# Side-chain swaps in an antibody Fv against an AraC/XylS-type protein

The target was an HTH araC/xylS-type domain-containing protein.

Target sequence: MPEPLGERFAATREWALRRLGEPLTLEALARHAAVSPRTFSRRFLDDTGYTPMQWVMRARVDSARELLERSRRSVEQIAADVGLGTGANLRLHFQRILGTTPSEYRRTFARGEEP

Starting Fv, with the heavy chain (HC) and light chain (LC) each numbered sequentially: VH: EVQLQQSGPELVQPGASVKISCKTSGYSILFYAMHWVKQSHGKSLEWIGGISPLLNLISYKQSFKDKATLTVDKSSSTAYMELNSLTSEDSAVYYCATGLFEYWGQGTLVTVSA VL: DILLTQSPAILSVSPGERVSFSCRASQSVDDYLHWFQQRINGSPRLLIEYASTLASGIPSRFSGSGSGTDFTLTINSVESEDIADYYCQQTDSFRSTFGSGTKLEIK

The predicted pose of the binder on its target:
Amino acid sequence: MPEPLGERFAATREWALRRLGEPLTLEALARHAAVSPRTFSRRFLDDTGYTPMQWVMRARVDSARELLERSRRSVEQIAADVGLGTGANLRLHFQRILGTTPSEYRRTFARGEEP
Amino acid sequence: EVQLQQSGPELVQPGASVKISCKTSGYSILFYAMHWVKQSHGKSLEWIGGISPLLNLISYKQSFKDKATLTVDKSSSTAYMELNSLTSEDSAVYYCATGLFEYWGQGTLVTVSA
Amino acid sequence: DILLTQSPAILSVSPGERVSFSCRASQSVDDYLHWFQQRINGSPRLLIEYASTLASGIPSRFSGSGSGTDFTLTINSVESEDIADYYCQQTDSFRSTFGSGTKLEIK
Repeated sequence: MPEPLGERFAATREWALRRLGEPLTLEALARHAAVSPRTFSRRFLDDTGYTPMQWVMRARVDSARELLERSRRSVEQIAADVGLGTGANLRLHFQRILGTTPSEYRRTFARGEEP
Repeated sequence: EVQLQQSGPELVQPGASVKISCKTSGYSILFYAMHWVKQSHGKSLEWIGGISPLLNLISYKQSFKDKATLTVDKSSSTAYMELNSLTSEDSAVYYCATGLFEYWGQGTLVTVSA
Repeated sequence: DILLTQSPAILSVSPGERVSFSCRASQSVDDYLHWFQQRINGSPRLLIEYASTLASGIPSRFSGSGSGTDFTLTINSVESEDIADYYCQQTDSFRSTFGSGTKLEIK
């Protein structure tokens, strides 16, 4: 009977969440978890249902979503802050993942409107 | 290659409901958003709503809140839109589209008989 | 809702000609304006995103320009396969809207 292994990489996930604004490679995550990149990828997918880099992207978009709600930083500044580089890249991933644009999201939720 | 395959045409009576499917391949509906769009005969496109399963976000245009229901079945990689209480004004082609509107289904014609 | 007004309703040109499509928004949408092509009996196809960025797989004869309220889609040398309806879409507001469309006819 396979056990849930949510704690197996919890420390590495927390470590990564504190460093979203920095480069986060598969190799860096695997090194923190003290396993090979191949082993890390396989087990991480088994544990979470996402590849490590999909999981990082989700975390970055979610961080950007919070900054859009709580700050007046520009889309370009937010993209840099969360490790997505440019406003164009943030816009692309935000819309692909959440189905809305950063400007639309901010206008709706910074004004207190519900979707 | 991303492909969105919608269910076939529907001919239904007024007051009935219809559930349109949009089966995805090459596109993770576990991770990415999906939109639905209405096009009445000879008319422009009208956004109905969107669903983001990753964050459990479902949004509707206000006029469709009581008309449409969006769901996703992750195990079959299929998005669904259910339209209830159909009237002749609901006769249209309905499309599913990816989160960036880059890929669209082929459309599903719904005809509500008089 | 943000109204998108497309003009003209119909464009009729000869092959090889340059053609421009106009879309005006009732309020600023910054660069959150996109262009779609829809051939008869076909699904919409994304051409231009964010006013001026060419979508993947779209021929370079298509280009977009504008910001705020006035936007233009241009085909620099029309081909017969470009016979279609063309729509603009804004995603600046939560309730996305589409223009009424411009039909391109080729003589």

Every structure and effect on binding reported here came from computation, not from experiment.

## The heavy-chain loops and the neighbouring light-chain surface

The first candidate carried HC A33W in CDR-H1, where the alanine formed a backbone-to-backbone hydrogen bond with target R96. The variant behaved as a compromised binder in the prediction, and the starting Fv remained the working design. The tryptophan could not be placed reliably. With the two main chains so close, there was probably little room for an indole ring.

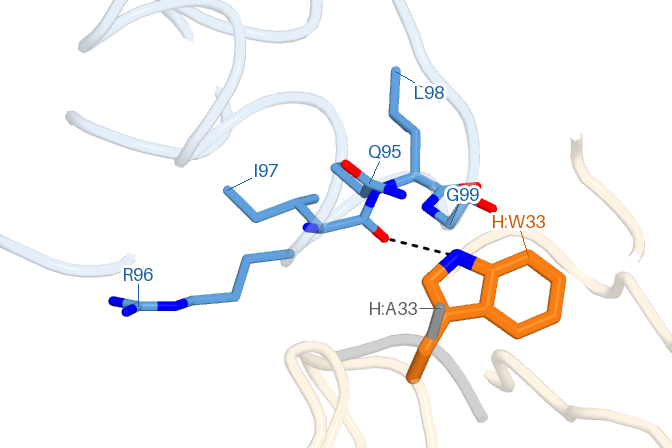
HC A33W beside target Q95 to G99, with the old side chain in gray, the new one in orange and target residues in blue. Only one of the repeated predictions is pictured each time, with dashes for its possible hydrogen bonds; the text counts only contacts that most of the models share.

HC F31Y/L100H combined swaps in CDR-H1 and CDR-H3. HC F31 had rested against target Y50, Q54, M57, R58 and I97, and HC L100 against target L92, Q95 and R96. The variant's predicted affinity decreased, and it was set aside. No dependable binding geometry emerged. Both swaps brought polar groups to sites filled by nonpolar side chains, a plausible cost that could not be assigned to either alone.

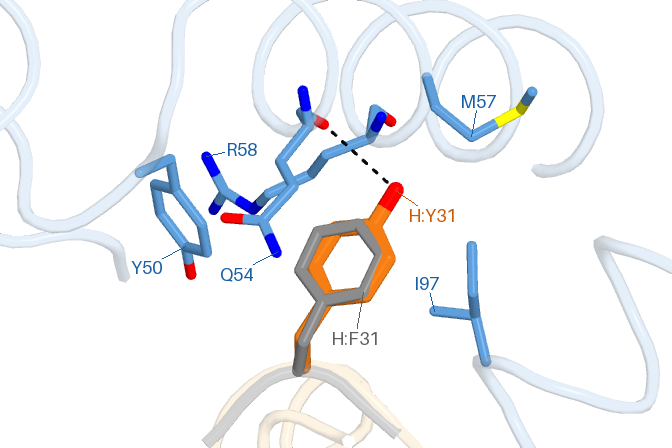
HC F31Y with target Y50, Q54, M57, R58 and I97.

LC T91Q altered a CDR-L3 threonine that only grazed target Q95 and T101. According to the prediction, the swap probably impaired binding, and it was not kept. The position of the glutamine was uncertain, and the threonine's sparse contacts did not explain the loss.

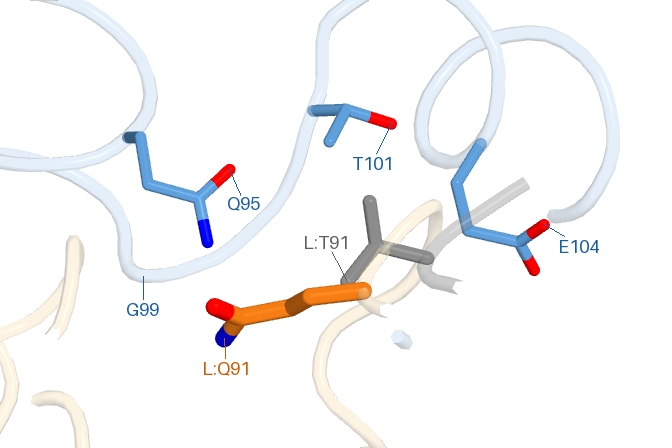
LC T91Q with target Q95, G99, T101 and E104.

The next candidate was HC F31E/LC Y50I. It replaced the CDR-H1 ring lying on the patch around target M57 and I97, along with a CDR-L2 tyrosine that touched target R91 and hydrogen-bonded to target Q95. Given these swaps, the Fv was expected to bind worse, so neither was adopted. The bound arrangement was unresolved. A charge on a partly nonpolar patch and the loss of the tyrosine hydroxyl were both possible causes.

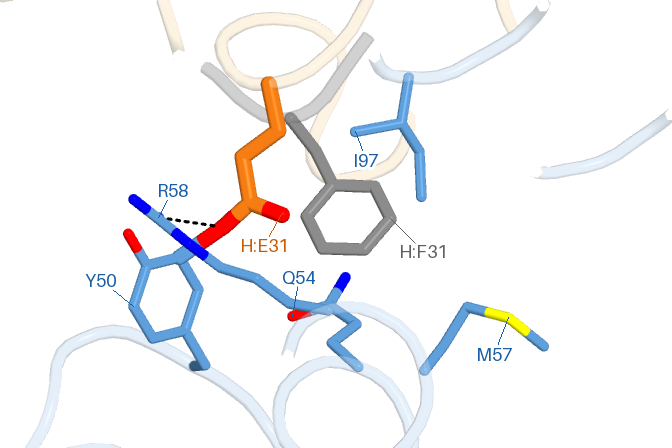
HC F31E with target Y50, Q54, M57, R58 and I97.

## CDR-L3 and the heavy-chain leucines

LC F94W changed a CDR-L3 residue that lay against target E104 and T108 and hydrogen-bonded to E104 through its backbone. The variant was modelled as an improved binder and became the working design. The tryptophan contacted target T100, E104 and P115, while the backbone hydrogen bond was no longer seen. Its broader ring may have covered enough surface near the target's C-terminus to outweigh that loss.

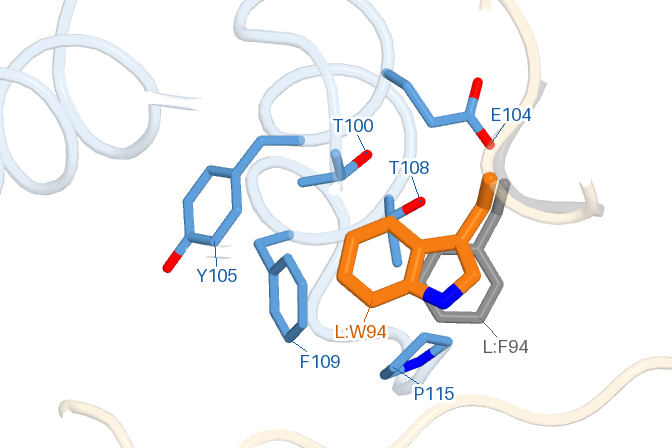
LC F94W with target T100, E104, Y105, T108, F109 and P115.

HC L54D put an aspartate in CDR-H2, where the leucine had leaned on target Y50, R58 and I97. Computed affinity for the target fell, and the leucine stayed. No trustworthy contacts could be assigned to the aspartate. Although target R58 offered a positive charge, the result suggested that nonpolar packing mattered more here than a possible salt bridge.

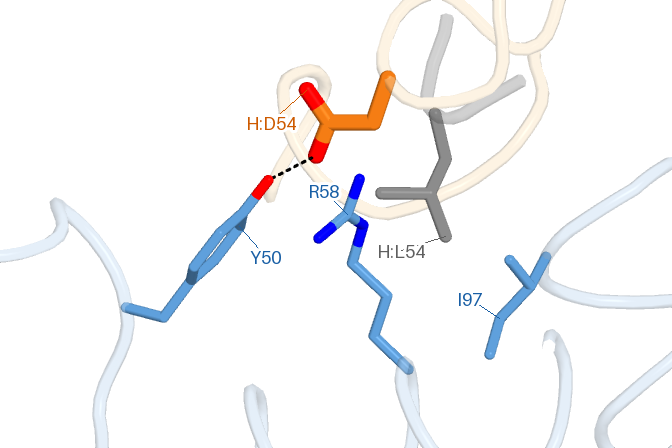
HC L54D with target Y50, R58 and I97.

HC L100Y replaced the CDR-H3 leucine seated on target L92, Q95 and R96. The calculation indicated that this probably weakened binding, and the swap was dropped. The tyrosine had no well-defined placement. Those target residues lay on adjacent turns of a helix, a surface that may have fitted a compact aliphatic group better than a long, flat ring.

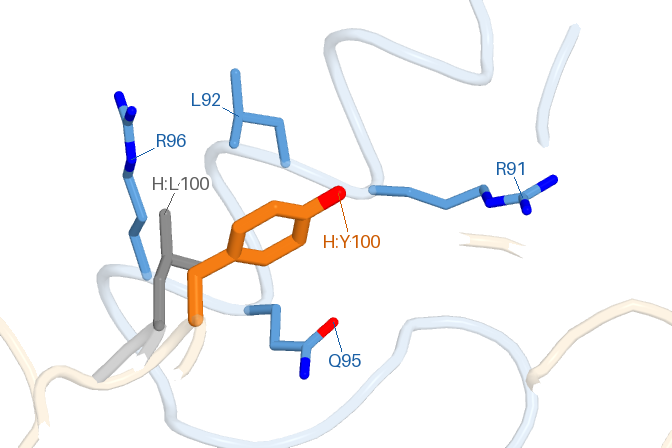
HC L100Y with target R91, L92, Q95 and R96.

LC T91L returned to the CDR-L3 threonine, which in the working design now hydrogen-bonded to target Q95. With this swap, the Fv was predicted to bind about as well as before, and the threonine was retained. The leucine bonded to target Q95 through its backbone, while LC W94 lost its contact with target P115. Because leucine was tolerated, size alone seemed unlikely to explain the earlier glutamine result.

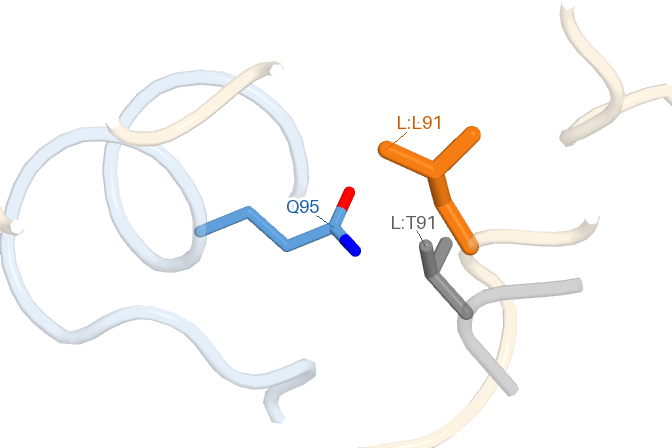
LC T91L with target Q95.

## Heavy-chain contacts around target R96, I97 and L98

HC S52G removed the side chain of a CDR-H2 serine that hydrogen-bonded to the backbone of target I97 and touched target L98. In the model, the variant behaved as a poorer binder, and it was not carried forward. Its contacts could not be established. Glycine lacked the hydroxyl and may also have loosened the loop.

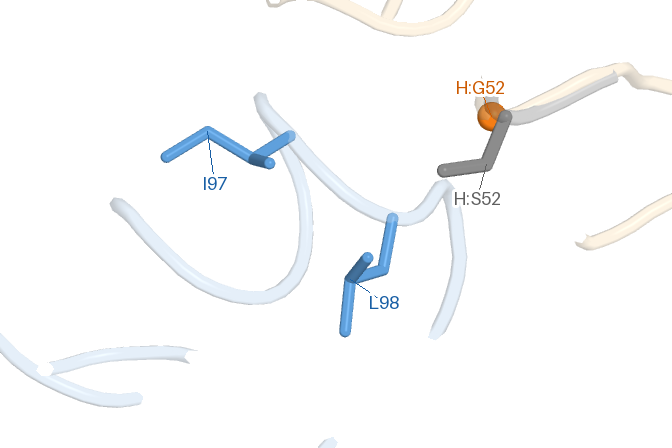
HC S52G with target I97 and L98.

HC Y32R exchanged the CDR-H1 tyrosine that lay across target R96 and I97. Predicted affinity decreased sharply, leaving the working design unchanged. The complex could not be modelled with confidence. The swap presumably gave up aromatic packing while bringing a positive charge close to that of target R96.

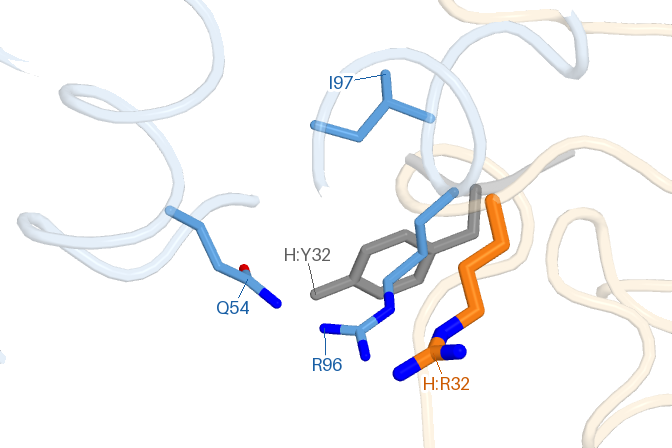
HC Y32R, laid onto the earlier design's pose, with target Q54, R96 and I97.

HC Y32A cut the same tyrosine back to a methyl group, removing the ring that met target R96 and I97. By the prediction, this probably impaired binding, and the tyrosine was kept. The alanine still touched target R96 but no longer reached I97. Elsewhere, HC F31 gained a contact with target R96 and LC W94 a hydrogen bond to target T100, apparently too little to make up for the missing ring.

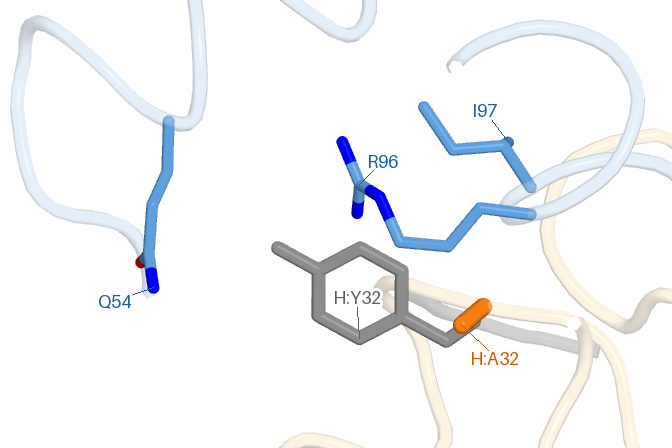
HC Y32A with target Q54, R96 and I97.

HC Y32D/S52D substituted aspartate for both the tyrosine over target R96 and I97 and the serine bonded to the I97 backbone. Given this pair, the Fv was expected to bind far worse, and both swaps were discarded. No reliable structure was obtained. Lost ring packing and a carboxylate facing backbone carbonyls could each have contributed, and any attraction to target R96 evidently did not compensate.

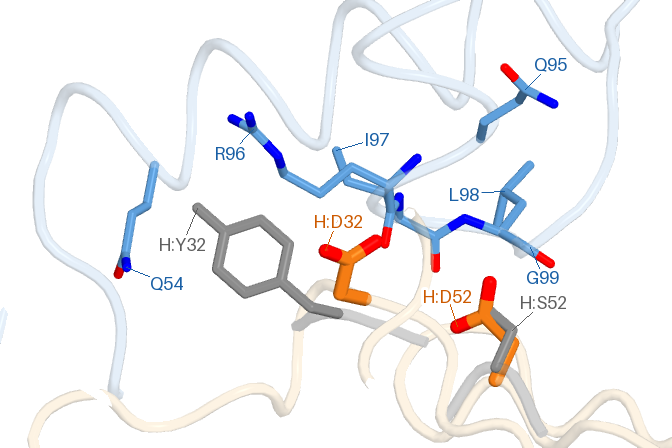
HC Y32D/S52D, superimposed on the earlier design's pose, with target Q54 and Q95 to G99.

HC S52F placed an aromatic ring where the serine met target I97 and L98. The variant behaved as a severely compromised binder in the calculation and was rejected. Where the ring would sit remained unclear. Its side chain could not supply the serine's hydrogen bond and was probably too bulky for a site so near the target's main chain.

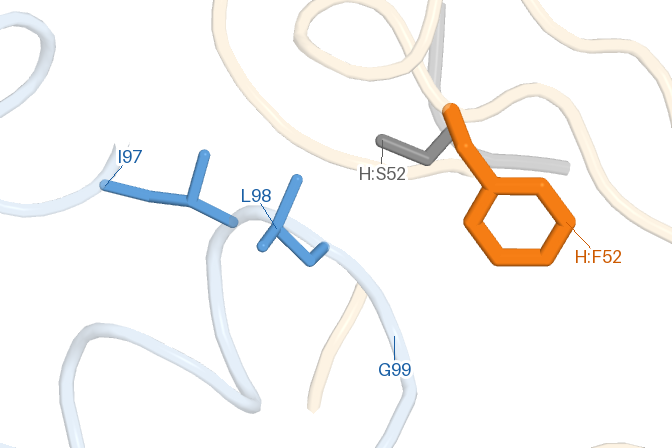
HC S52F with target I97, L98 and G99.

HC L100P introduced proline at the CDR-H3 position facing target L92, Q95 and R96. The variant's computed affinity dropped steeply, so the leucine again remained. The model gave no secure view of the new contacts. Proline has a shorter reach and restricts the backbone, so it may have both removed packing and distorted this short loop.

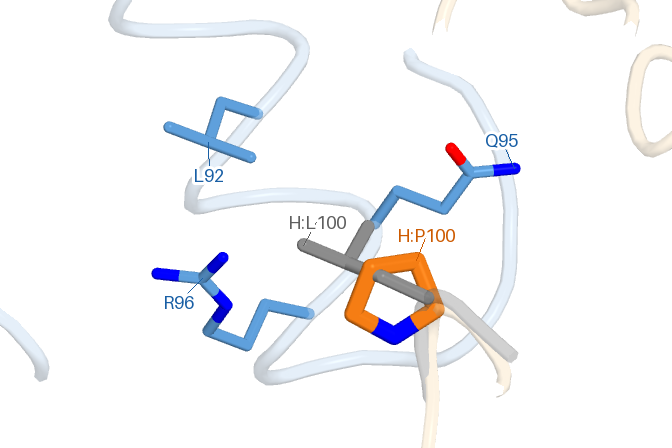
HC L100P with target L92, Q95 and R96.

HC S52T added a methyl group to the CDR-H2 serine that bonded to the backbone of target I97 and touched L98. The prediction was that this probably improved binding, and the swap joined LC F94W in the working design. The threonine lay against target L98 and hydrogen-bonded to that residue's backbone instead. Together with the glycine and phenylalanine variants and the aspartate pair, this pointed to a site suited to a small, neutral hydroxyl side chain, which the extra methyl may have helped to orient.

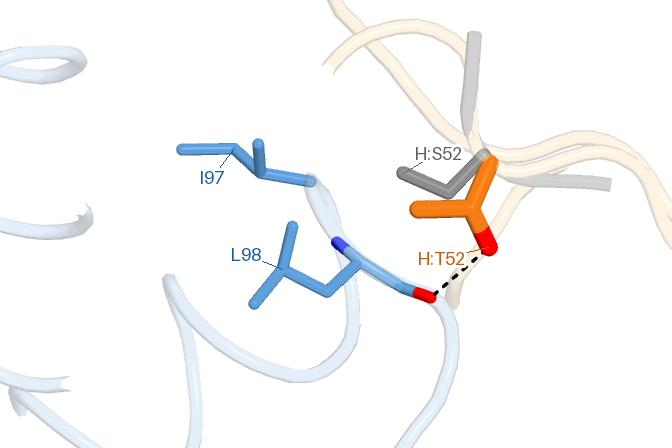
HC S52T with target I97 and L98.

## CDR-H1 and CDR-H2 near the target's G49–Y50 loop

HC S28N/L54I changed a CDR-H1 serine that only brushed target Q54 and the CDR-H2 leucine, which by then contacted target R58, I97 and L98. With both swaps, the Fv was predicted to bind better, and the pair entered the working design. HC N28 hydrogen-bonded to target Q54 and to the backbone of target G49, while HC I54 kept the leucine's partners. The longer reach of the asparagine amide offered a plausible explanation, but neither swap was tested alone, and a better fit of the isoleucine could also have contributed.

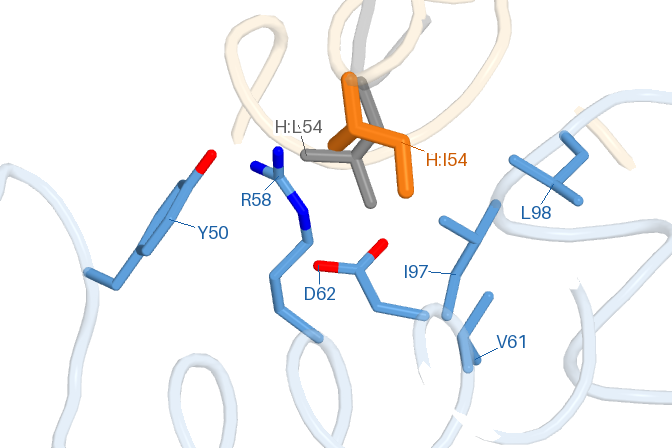
HC L54I with target Y50, R58, V61, D62, I97 and L98.

HC L30T altered a CDR-H1 leucine in marginal contact with target G49 and Y50. The variant was modelled as a binder roughly equivalent to the working design, which was left as it stood. The threonine only skimmed target Y50, suggesting that neither side chain contributed much at this edge of the interface.

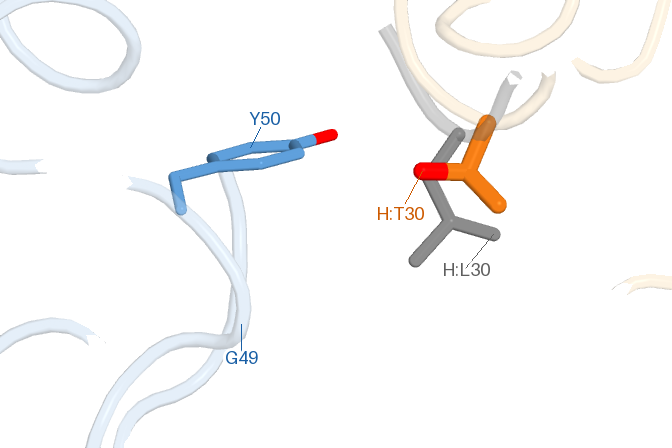
HC L30T with target G49 and Y50.

## The interface as a whole

The best design carried HC S28N/S52T/L54I and LC F94W. It was predicted to bind far better than the starting Fv, although confidence in its modelled interface was only moderate.

Final Fv: VH: EVQLQQSGPELVQPGASVKISCKTSGYNILFYAMHWVKQSHGKSLEWIGGITPILNLISYKQSFKDKATLTVDKSSSTAYMELNSLTSEDSAVYYCATGLFEYWGQGTLVTVSA VL: DILLTQSPAILSVSPGERVSFSCRASQSVDDYLHWFQQRINGSPRLLIEYASTLASGIPSRFSGSGSGTDFTLTINSVESEDIADYYCQQTDSWRSTFGSGTKLEIK

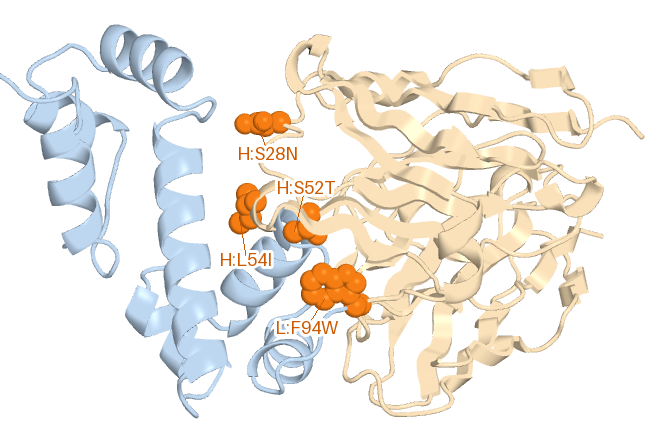
The final complex, with the target in pale blue, the Fv in pale orange and the side chains that differ from the start as orange spheres.

The predictions favored a binder that enclosed target Q95 to L98 with closely fitted, mostly nonpolar heavy-chain residues. This meant aromatic rings at HC 31, on the patch around target M57 and I97, and at HC 32, over target R96 and I97. It also meant branched aliphatic side chains at HC 54, beside target R58, I97 and L98, and at HC 100, against target L92, Q95 and R96. Near the target's backbone, small residues were preferred: alanine at HC 33 and the hydroxyl-bearing threonine at HC 52. In the final model, HC L55 also lay against target R65 and L98, and HC E102 formed a salt bridge with target R96, although neither position was varied.

Around this core, the predictions favored tryptophan at LC 94, which finally rested on target T100, E104 and F109, and a hydrogen-bonding asparagine at HC 28, at least alongside HC I54. LC Y50 and LC T91 hydrogen-bonded to target Q95, and LC Y32 covered target R91, Q95 and T101. Leucine at LC 91 and threonine at HC 30 were tolerated without a predicted gain.

The predictions disfavored bulky rings at HC 33, 52 and 100, proline at HC 100, glutamine at LC 91, and trimming the side chain at HC 32 or 52. They also argued against new charges in the core: despite the nearby target arginines, every candidate that placed one at HC 31, 32, 52 or 54 was predicted to bind worse.